Designing a minibinder against an actinomycete ChrR-like cupin domain

The binder covers a surface near the N-terminus of its target, a ChrR-like cupin domain-containing protein from Actinomycetes. This surface consists of a pair of strands, the loops beside them and part of the N-terminal tail, and it mixes small hydrophobic side chains with both acidic and basic ones. The binder is a helical protein of 93 residues. All structures and outcomes here are computed, with each effect resting on how a structure prediction model rates the interface, and nothing has been measured.

Target sequence: MTDENSDVWVVQVDEVEAVEVAPGIRRRRLSTTEWASGWLYDFAPGAEWPEVDVHEGEERYYVVSGEFVDRGRRLGPGSYVVFAPGSRHQPRTDTGARMLGISILNR

Starting binder sequence: GVEPVRQALEAFNRFMDRILAQIAAGALDLQQIEQAQQQAAQHAQRMKQEVERGLRAARTRAERRAIMELYQRFGIDMDKLLPPMRPYRKALQ

Co-folded model of the target and the binder:
């Protein structure tokens, strides 16, 4: 029991329930802590976040596969993107894409 | 403790089940959808408060883990409300 550490949270992303949060956009909530939340997003080909998204805190994402178009940039696999608090963006994909997102929460 | 967090999650789940059934039945107008969104935010605030309180009082790592697992379940369940309740989420000008 003590060997199963409560300071370390491990999630197998394939086992996390995905929820369609917008047309063509599914998300898996990977973690929620007092200081950060983690997400995996799958955008179907042609999907676009439905509105300009504004974040109270810092947001980051890493493009796992496919290509996102966001803030005038084409972002392929391996792109690591950081949005300062209050930033606005509206990601989309022509081909389908997956990103790992992190929202950093102010306490 | 863990039990107040579990109770907050259960209260949210009962609310969620009711709202989703009403939406599926076509039983809510725009004002009622907006009211439901406000109620969901109230549940989220209550859940956050109970998680913070529980974490302050927690005496073991296992207790902390249980609280955070309930909070993650809450987030997943809350996400299920986004599509049915989205129509004016960002009615930006």
């Amino acid at each position: 029991m003590t060997d199963e550490n409560s300071d370390v949270w491990v999630v197998q992303v394939d086992e996390v329930e995905a929820v369609e949060v917008a047309p063509g956009i599914r998300r898996r909530r990977l973690s929620t802590t007092e200081w950060a939340s983690g997400w995996l997003y799958d955008f179907a080909p042609g999907a676009e976040w439905p509105e300009v998204d504004v974040h109270e805190g810092e947001e980051r994402y890493y493009v796992v596969s496919g290509e996102f178009v966001d803030r005038g940039r084409r972002l392929g696999p391996g792109s690591y993107v950081v949005f300062a608090p209050g930033s606005r963006h509206q990601p989309r994909t022509d081909t389908g894409a997956r990103m790992l997102g992190i929202s950093i929460l102010n306490r | 403790g863990v039990e107040p967090v579990r109770q907050a999650l259960e209260a949210f789940n009962r609310f969620m089940d009711r709202i989703l059934a009403q939406i599926a039945a076509g039983a809510l107008d725009l004002q009622q959808i907006e009211q439901a969104q406000q109620q969901a935010a109230q549940h989220a605030q209550r859940m956050k408060q109970e998680v913070e309180r529980g974490l302050r009082a927690a005496r073991t790592r296992a207790e902390r883990r249980a609280i955070m697992e309930l909070y993650q379940r809450f987030g997943i369940d809350m996400d299920k409300l986004l599509p049915p309740m989205r129509p004016y989420r960002k009615a930006l000008q």

At the start, the binder's third helix makes nearly all the contacts. Its Arg61 and Met68 meet the target's tail and the region around Thr33. Further along, its Ile76, Asp79 and Pro83 lie over the strands that carry the target's Val19, Val21, Arg27 and Arg29. Each design below is made from the best design so far and compared with it. Edited residues always belong to the binder.

The first design, Arg73Gln, is predicted to bind far better than the start. Arg73, in the third helix, forms a salt bridge with the target's Glu17, whereas the neutral glutamine makes no lasting contact. Elsewhere, the binder's Arg64 and Met68 come to rest against the target's Glu34, Arg65 gains a hydrogen bond to the backbone of the target's Ser6, and Tyr71 leaves the target's Thr32. Giving up the salt bridge may let the helix settle more favorably. Gln73 is carried forward.

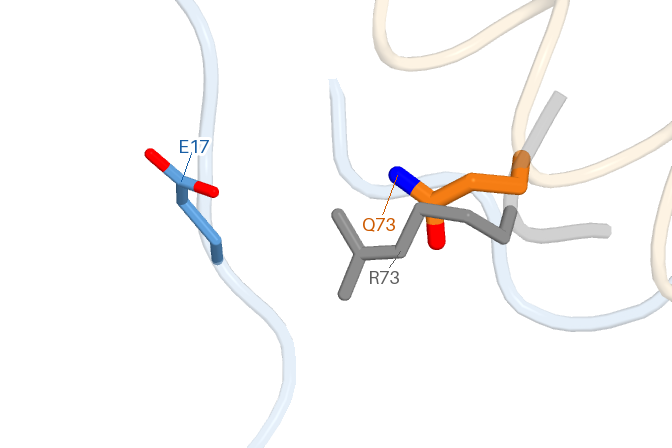
Arg73Gln near the target's Glu17, with the old side chain in gray, the new one in orange and target residues in blue. Throughout, dashed lines are the polar contacts of just the one model drawn; a bond that most other predictions lack is treated as absent in the text.

Glu69Lys scores about level with the best design so far. Neither side chain holds a contact from this third-helix position, which probably explains why reversing the charge matters so little. The binder's Arg61 and Ala62 gain hydrogen bonds to the target's Asn5 while Arg65 loses its own, with no net benefit. Glu69 stays.

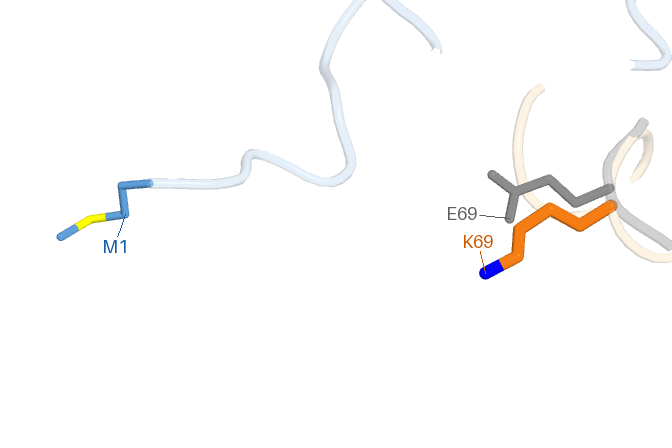
Glu69Lys, shown with the target's Met1.

With Glu52Ala, in the second helix, predicted binding is essentially unchanged. Glutamate and alanine both stay clear of the target, and a new contact between the binder's Arg86 and the target's Pro50 makes no evident difference. The edit is not kept.

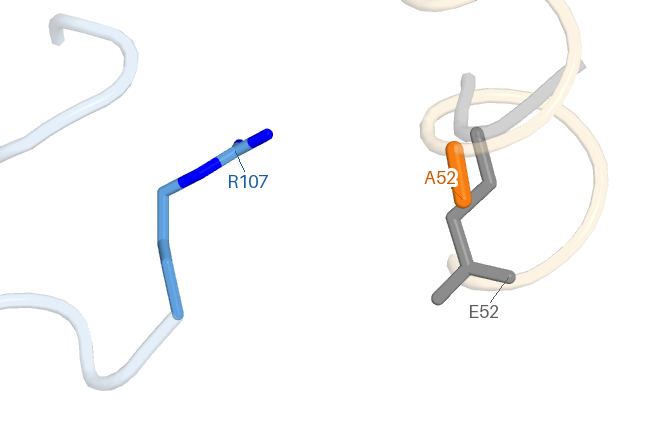
Glu52Ala, shown with the target's Arg107.

Arg65Thr is predicted to bind much more weakly. From the third helix, Arg65 hydrogen-bonds to the backbone of the target's Asn5, Ser6 and Val8 and lies against Ser6 and Trp9. Threonine keeps none of this, and the binder moves on the target, its Leu55 and Arg64 parting from the target's Glu34. Arginine's length and its guanidinium group, a good donor to backbone carbonyls, seem well suited to holding the tail. Arg65 is retained.

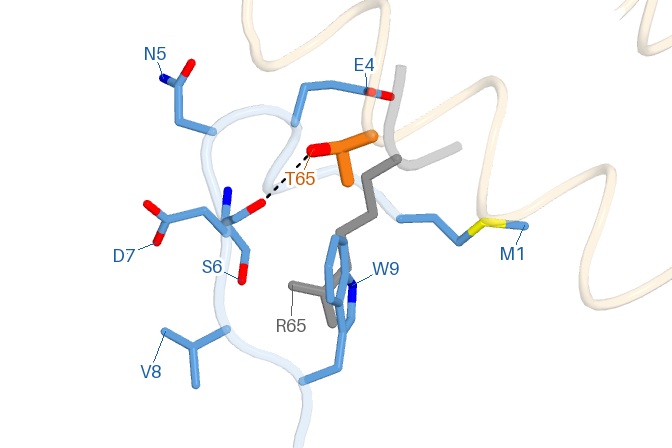
Arg65Thr beside the target's Met1 and the stretch from Glu4 to Trp9.

The Met68Ala design scores far below the best design so far. Met68, one helical turn beyond Arg65, nestles against the target's Thr32, Thr33 and Glu34. With alanine there, the model cannot place the binder reliably, so there are no new contacts to read. A lone methyl group probably leaves this patch unfilled, and the edit is dropped.

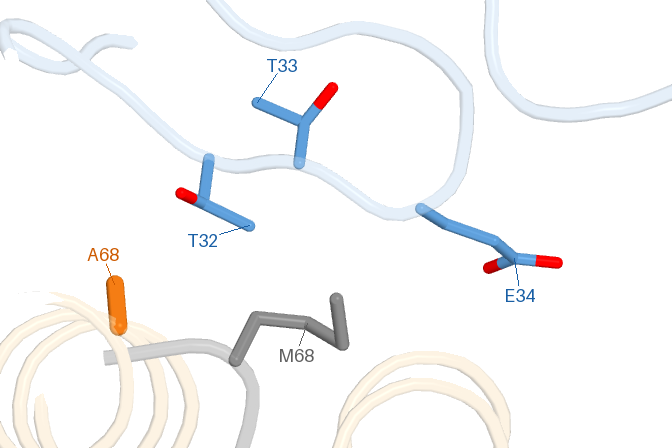
Met68Ala next to the target's Thr32, Thr33 and Glu34.

At the same position, Met68Arg is predicted to bind far worse, and again the binder's placement is uncertain. Arginine has the length that alanine lacks, and one might expect it to pair with the target's Glu34, but it brings a bulky, charged tip that is costly to bury. Together, the two variants suggest that this site needs a side chain both long and nonpolar. Met68 stays.

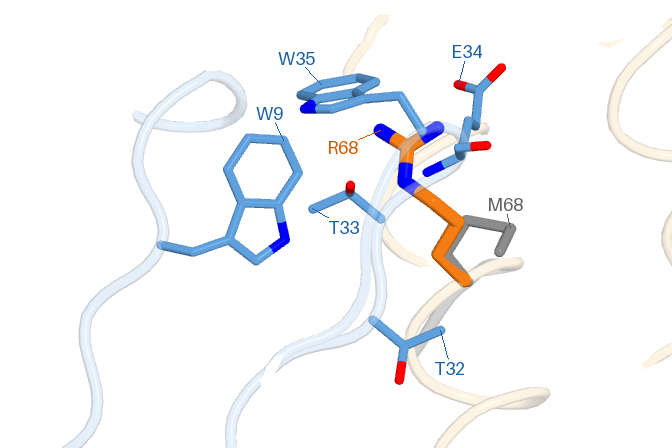
Met68Arg, laid onto the earlier design's pose, with the target's Trp9 and Thr32 to Trp35.

Ile76Thr + Pro83Phe, both in the third helix, is predicted to bind more tightly. Ile76 rests on the target's Arg29, while the smaller, more polar threonine only grazes Glu17, Val19 and Arg29. Pro83 touches the target's Val21 alone, while phenylalanine spreads over Glu20, Val21 and Ala22. The binder's Arg86 trades its hydrogen bond to the target's Val21 for contact with Pro23, and Gln72 loses its bond to the target's Thr32. An aromatic ring plausibly suits this largely nonpolar stretch, but this design cannot divide the credit between the edits. Both are carried forward.

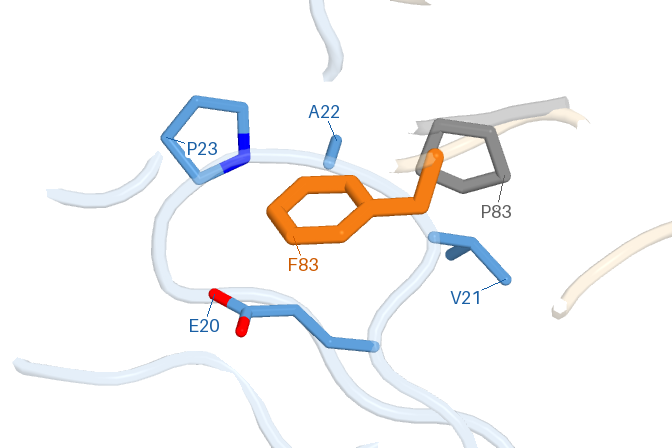
Pro83Phe against the target's Glu20, Val21, Ala22 and Pro23.

Arg65Tyr + Lys80Leu scores far lower than the best design so far. Arg65 has been holding the target's tail, and Lys80, further along the same helix, has been forming a salt bridge with the target's Glu17 and touching Val19. The variant yields no trustworthy arrangement of the complex. Leucine cannot make a salt bridge, and tyrosine cannot reproduce arginine's spread of hydrogen bonds, so either edit could be responsible. Neither is kept.

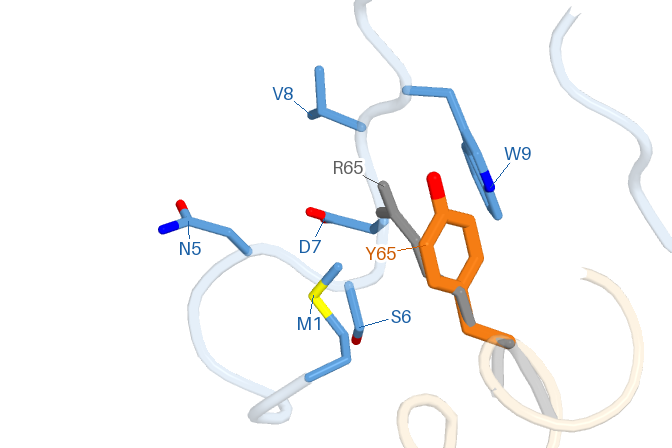
Arg65Tyr, laid onto the earlier design's pose, with the target's Met1 and Asn5 to Trp9.

Thr76Ile, which restores the starting residue while keeping Phe83, is predicted to bind worse. Isoleucine again leans on the target's Arg29, which threonine only brushes. However, the binder's Gln72 loses its hydrogen bond to the backbone of the target's Leu30, and Arg65 and Arg86 lose touch with the target's Met1 and Pro23. The extra bulk may keep the helix from seating fully. This design shows that threonine helps in its own right when Phe83 is present, and Thr76 stays.

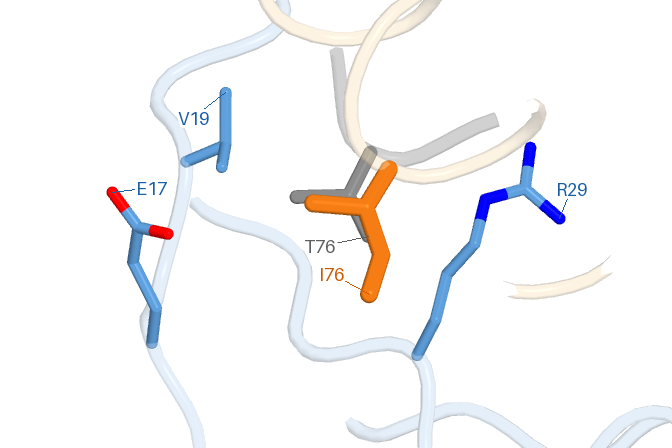
Thr76Ile among the target's Glu17, Val19 and Arg29.

Arg86Gln leaves the predicted binding about where it was. Late in the third helix, arginine lies against the target's Pro23, and glutamine instead hydrogen-bonds to the backbone of Val21. One modest contact seems to stand in for another, so the positive charge appears dispensable. Arg86 remains in the best design so far.

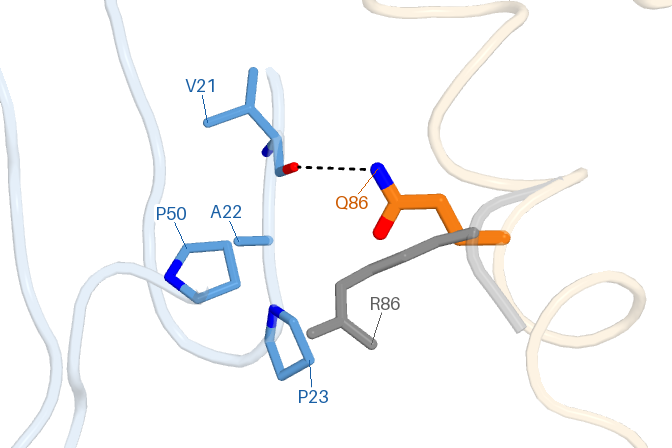
Arg86Gln near the target's Val21, Ala22, Pro23 and Pro50.

The pair Thr76Asp + Phe83Ile is predicted to bind far more weakly. Aspartate turns threonine's light touch into a salt bridge with the target's Arg29, but isoleucine meets only Val19, abandoning the stretch from Glu20 to Ala22 that phenylalanine covers. The binder's Gln72 also loses its hydrogen bonds to the backbone of the target's Arg29 and Leu30, and Asp79 leaves the target's Val19. Either edit could have unsettled the helix, and the new salt bridge does not make up for it. Both are discarded.

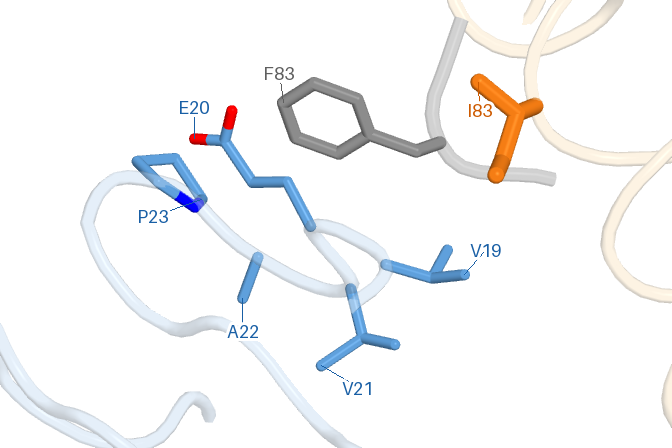
Phe83Ile beside the target's strand and loop from Val19 to Pro23.

Arg61Tyr + Arg65Trp scores below the best design so far. Early in the third helix, Tyr61 still touches the target's Asp7 but gives up arginine's salt bridge to it. Trp65 keeps a hydrogen bond to the backbone of the target's Ser6 and lies against Trp9 and Thr33, but loses the bonds to Asn5 and Val8. The binder's Met68 and Glu69 gain contact with the target's Trp9, while Arg64 and Met68 leave the target's Glu34. Aromatic packing seems to replace the polar contacts only in part, though the two edits cannot be judged separately. Both arginines stay.

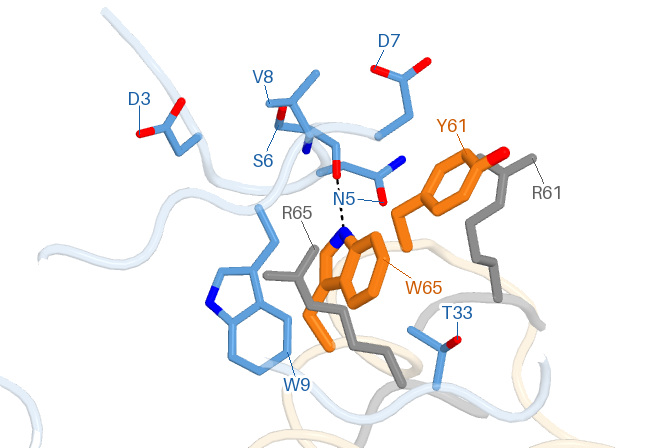
Arg61Tyr + Arg65Trp with the target's Asp3, Asn5 to Trp9, and Thr33.

For Ala62Trp, the prediction shows no real change. Ala62, near the start of the third helix, touches the target's Thr2 and hydrogen-bonds through its backbone to Asp3, whereas tryptophan merely skims Asp3. The binder's Gln72 swaps a hydrogen bond to the target's Leu30 for one to Thr32. The tip of the tail is probably too mobile to offer a large ring a pocket, and the edit is not adopted.

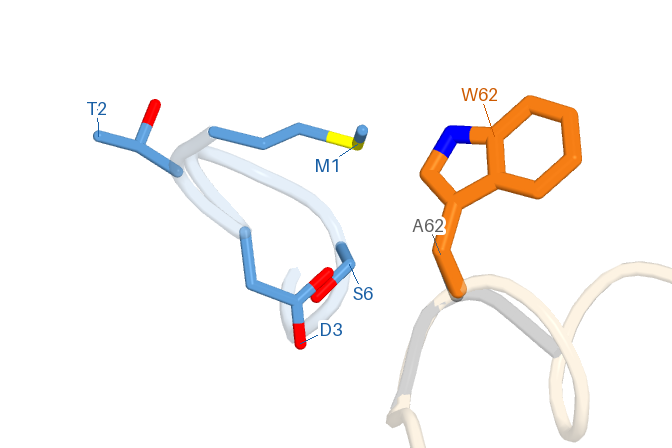
Ala62Trp near the target's Met1, Thr2, Asp3 and Ser6.

Asp79Ile is predicted to bind much worse. From the third helix, Asp79 forms salt bridges with the target's Arg27 and Arg29 while lying against Val19 and Val21. With isoleucine, the model finds no dependable position for the binder. A hydrophobic side chain might suit the valines, but it leaves the arginines without their acidic partner, which is the likely cause of the loss. Asp79 stays.

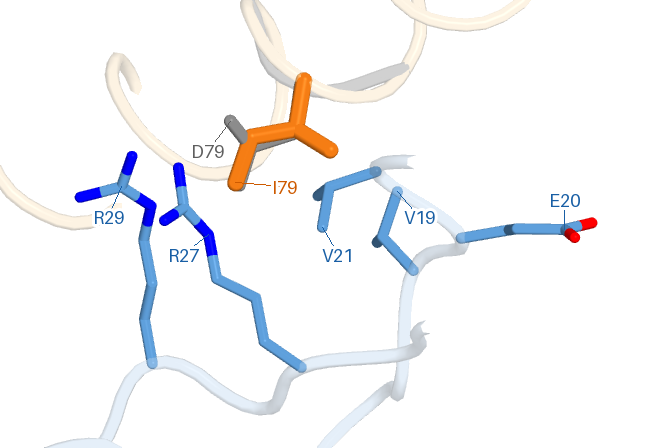
Asp79Ile, laid onto the earlier design's pose, with the target's Val19, Glu20, Val21, Arg27 and Arg29.

Pro87Lys scores above the best design so far. Neither residue makes a persistent contact from this spot late in the third helix. The neighboring Arg86 moves off the target's Pro23 and regains its hydrogen bond to the backbone of Val21. The contacts do not really explain the gain, although proline lacks the backbone NH that a helix uses, so replacing it may steady this segment. Lys87 is carried forward.

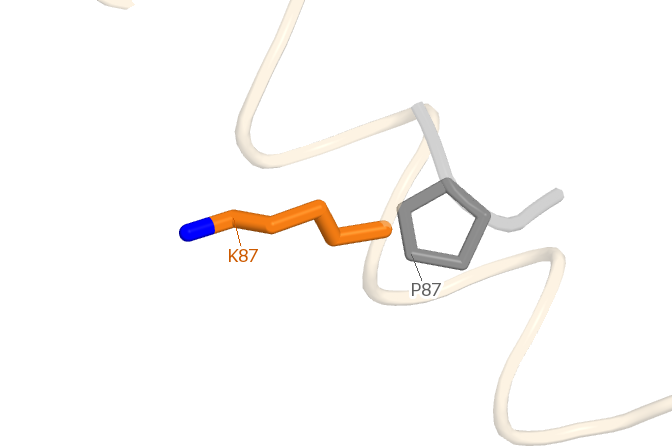
Pro87Lys, with no target residue close enough to be drawn.

The Arg56Lys design is predicted to bind about as well as the best design so far. This second-helix edit preserves the positive charge, neither side chain engages the target, and the other contacts are unchanged. Arg56 stays.

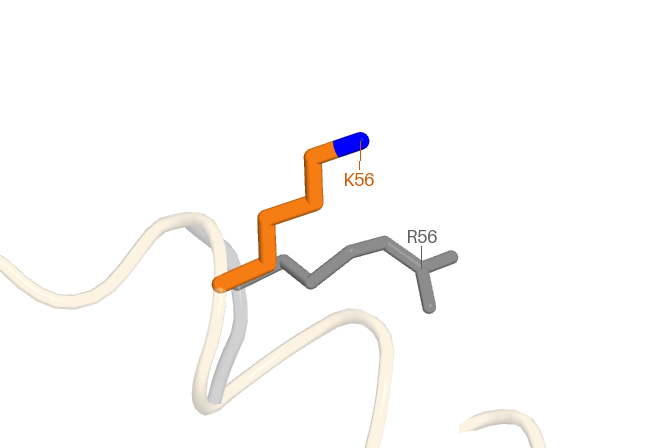
Arg56Lys, which has no target residue near enough to show.

With Arg64Gln + Thr76Glu, the design scores far lower. Arg64, in the third helix, lies against the target's Glu34 and forms a salt bridge with it, and glutamine lets go entirely. Glu76 rests on the target's Arg29 without forming a salt bridge. The lost charge pair, the added bulk at position 76 or both may be to blame. Neither edit is kept.

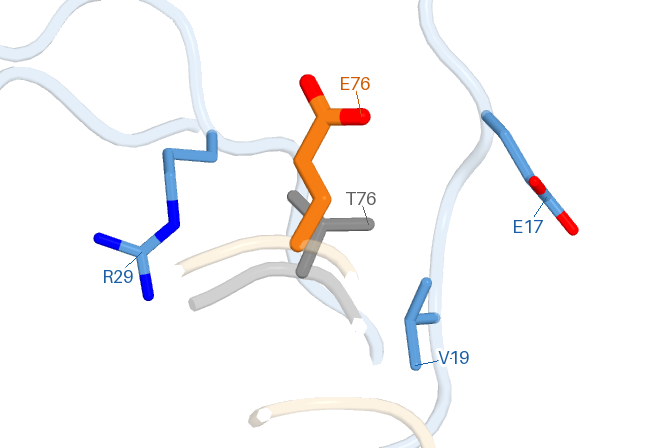
Thr76Glu among the target's Glu17, Val19 and Arg29.

Gln37Met makes no appreciable difference to predicted binding. The position lies in the second helix, away from the target, so the more hydrophobic methionine has nothing there to cover. The binder's Arg86 loses its hydrogen bond to the target's Val21, which suggests that this bond counts for little. Gln37 stays.

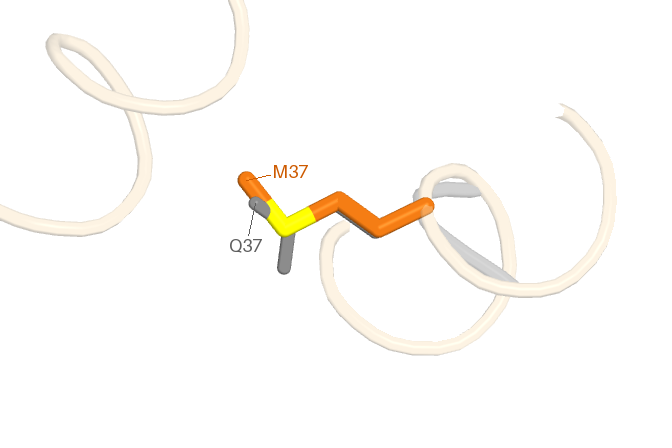
Gln37Met, too far from the target for any of its residues to appear.

The best design overall carries Arg73Gln + Ile76Thr + Pro83Phe + Pro87Lys. It is predicted to bind far more tightly than the starting design, and the model is confident about its interface.

Final binder sequence: GVEPVRQALEAFNRFMDRILAQIAAGALDLQQIEQAQQQAAQHAQRMKQEVERGLRAARTRAERRAIMELYQQFGTDMDKLLFPMRKYRKALQ

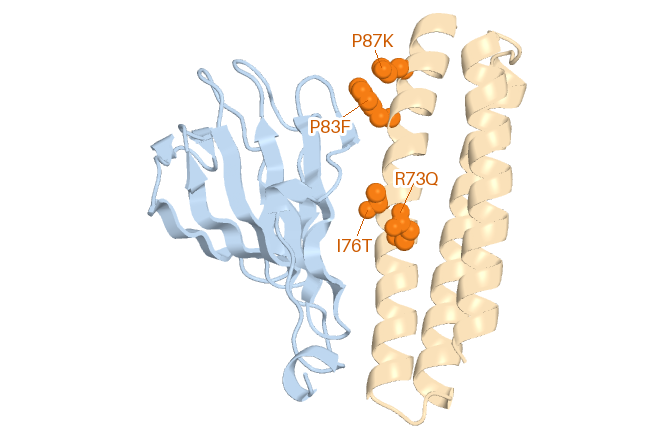
The whole final complex, with the target in pale blue, the binder in pale orange and side chains that differ from the start as orange spheres.

Against this target, the predictions favor a helix anchored at three places: an arginine at binder position 65 to hydrogen-bond with the backbone of the target's tail, a long nonpolar methionine at 68 against Thr32 to Glu34, and an aspartate at 79 facing Arg27 and Arg29. Single edits at each of these bring large predicted losses. Around them, the binder's Gln72 bonds to the target's Arg29, Leu30 and Thr32, and its Phe83 covers Glu20 to Pro23. The binder's Arg61, Arg64 and Lys80 pair with the target's Asp7, Glu34 and Glu17, respectively. These salt bridges and Phe83 look worth keeping, though they are tested only in paired edits.

The predictions also favor restraint between the anchors, with neutral glutamine over arginine at 73 and small, polar threonine over isoleucine at 76, and they prefer lysine to proline at 87. They argue against shortening the anchors, putting a charge at 68 or removing the one at 79. Designs with an aromatic ring at 65 or an acid at 76 also score lower, though each carries a second edit. The edits tried at 37, 52, 56, 62, 69 and 86 change little. Above all, a salt bridge is no guarantee of better predicted binding here, and each contact has to be weighed by how the rest of the helix sits on the target.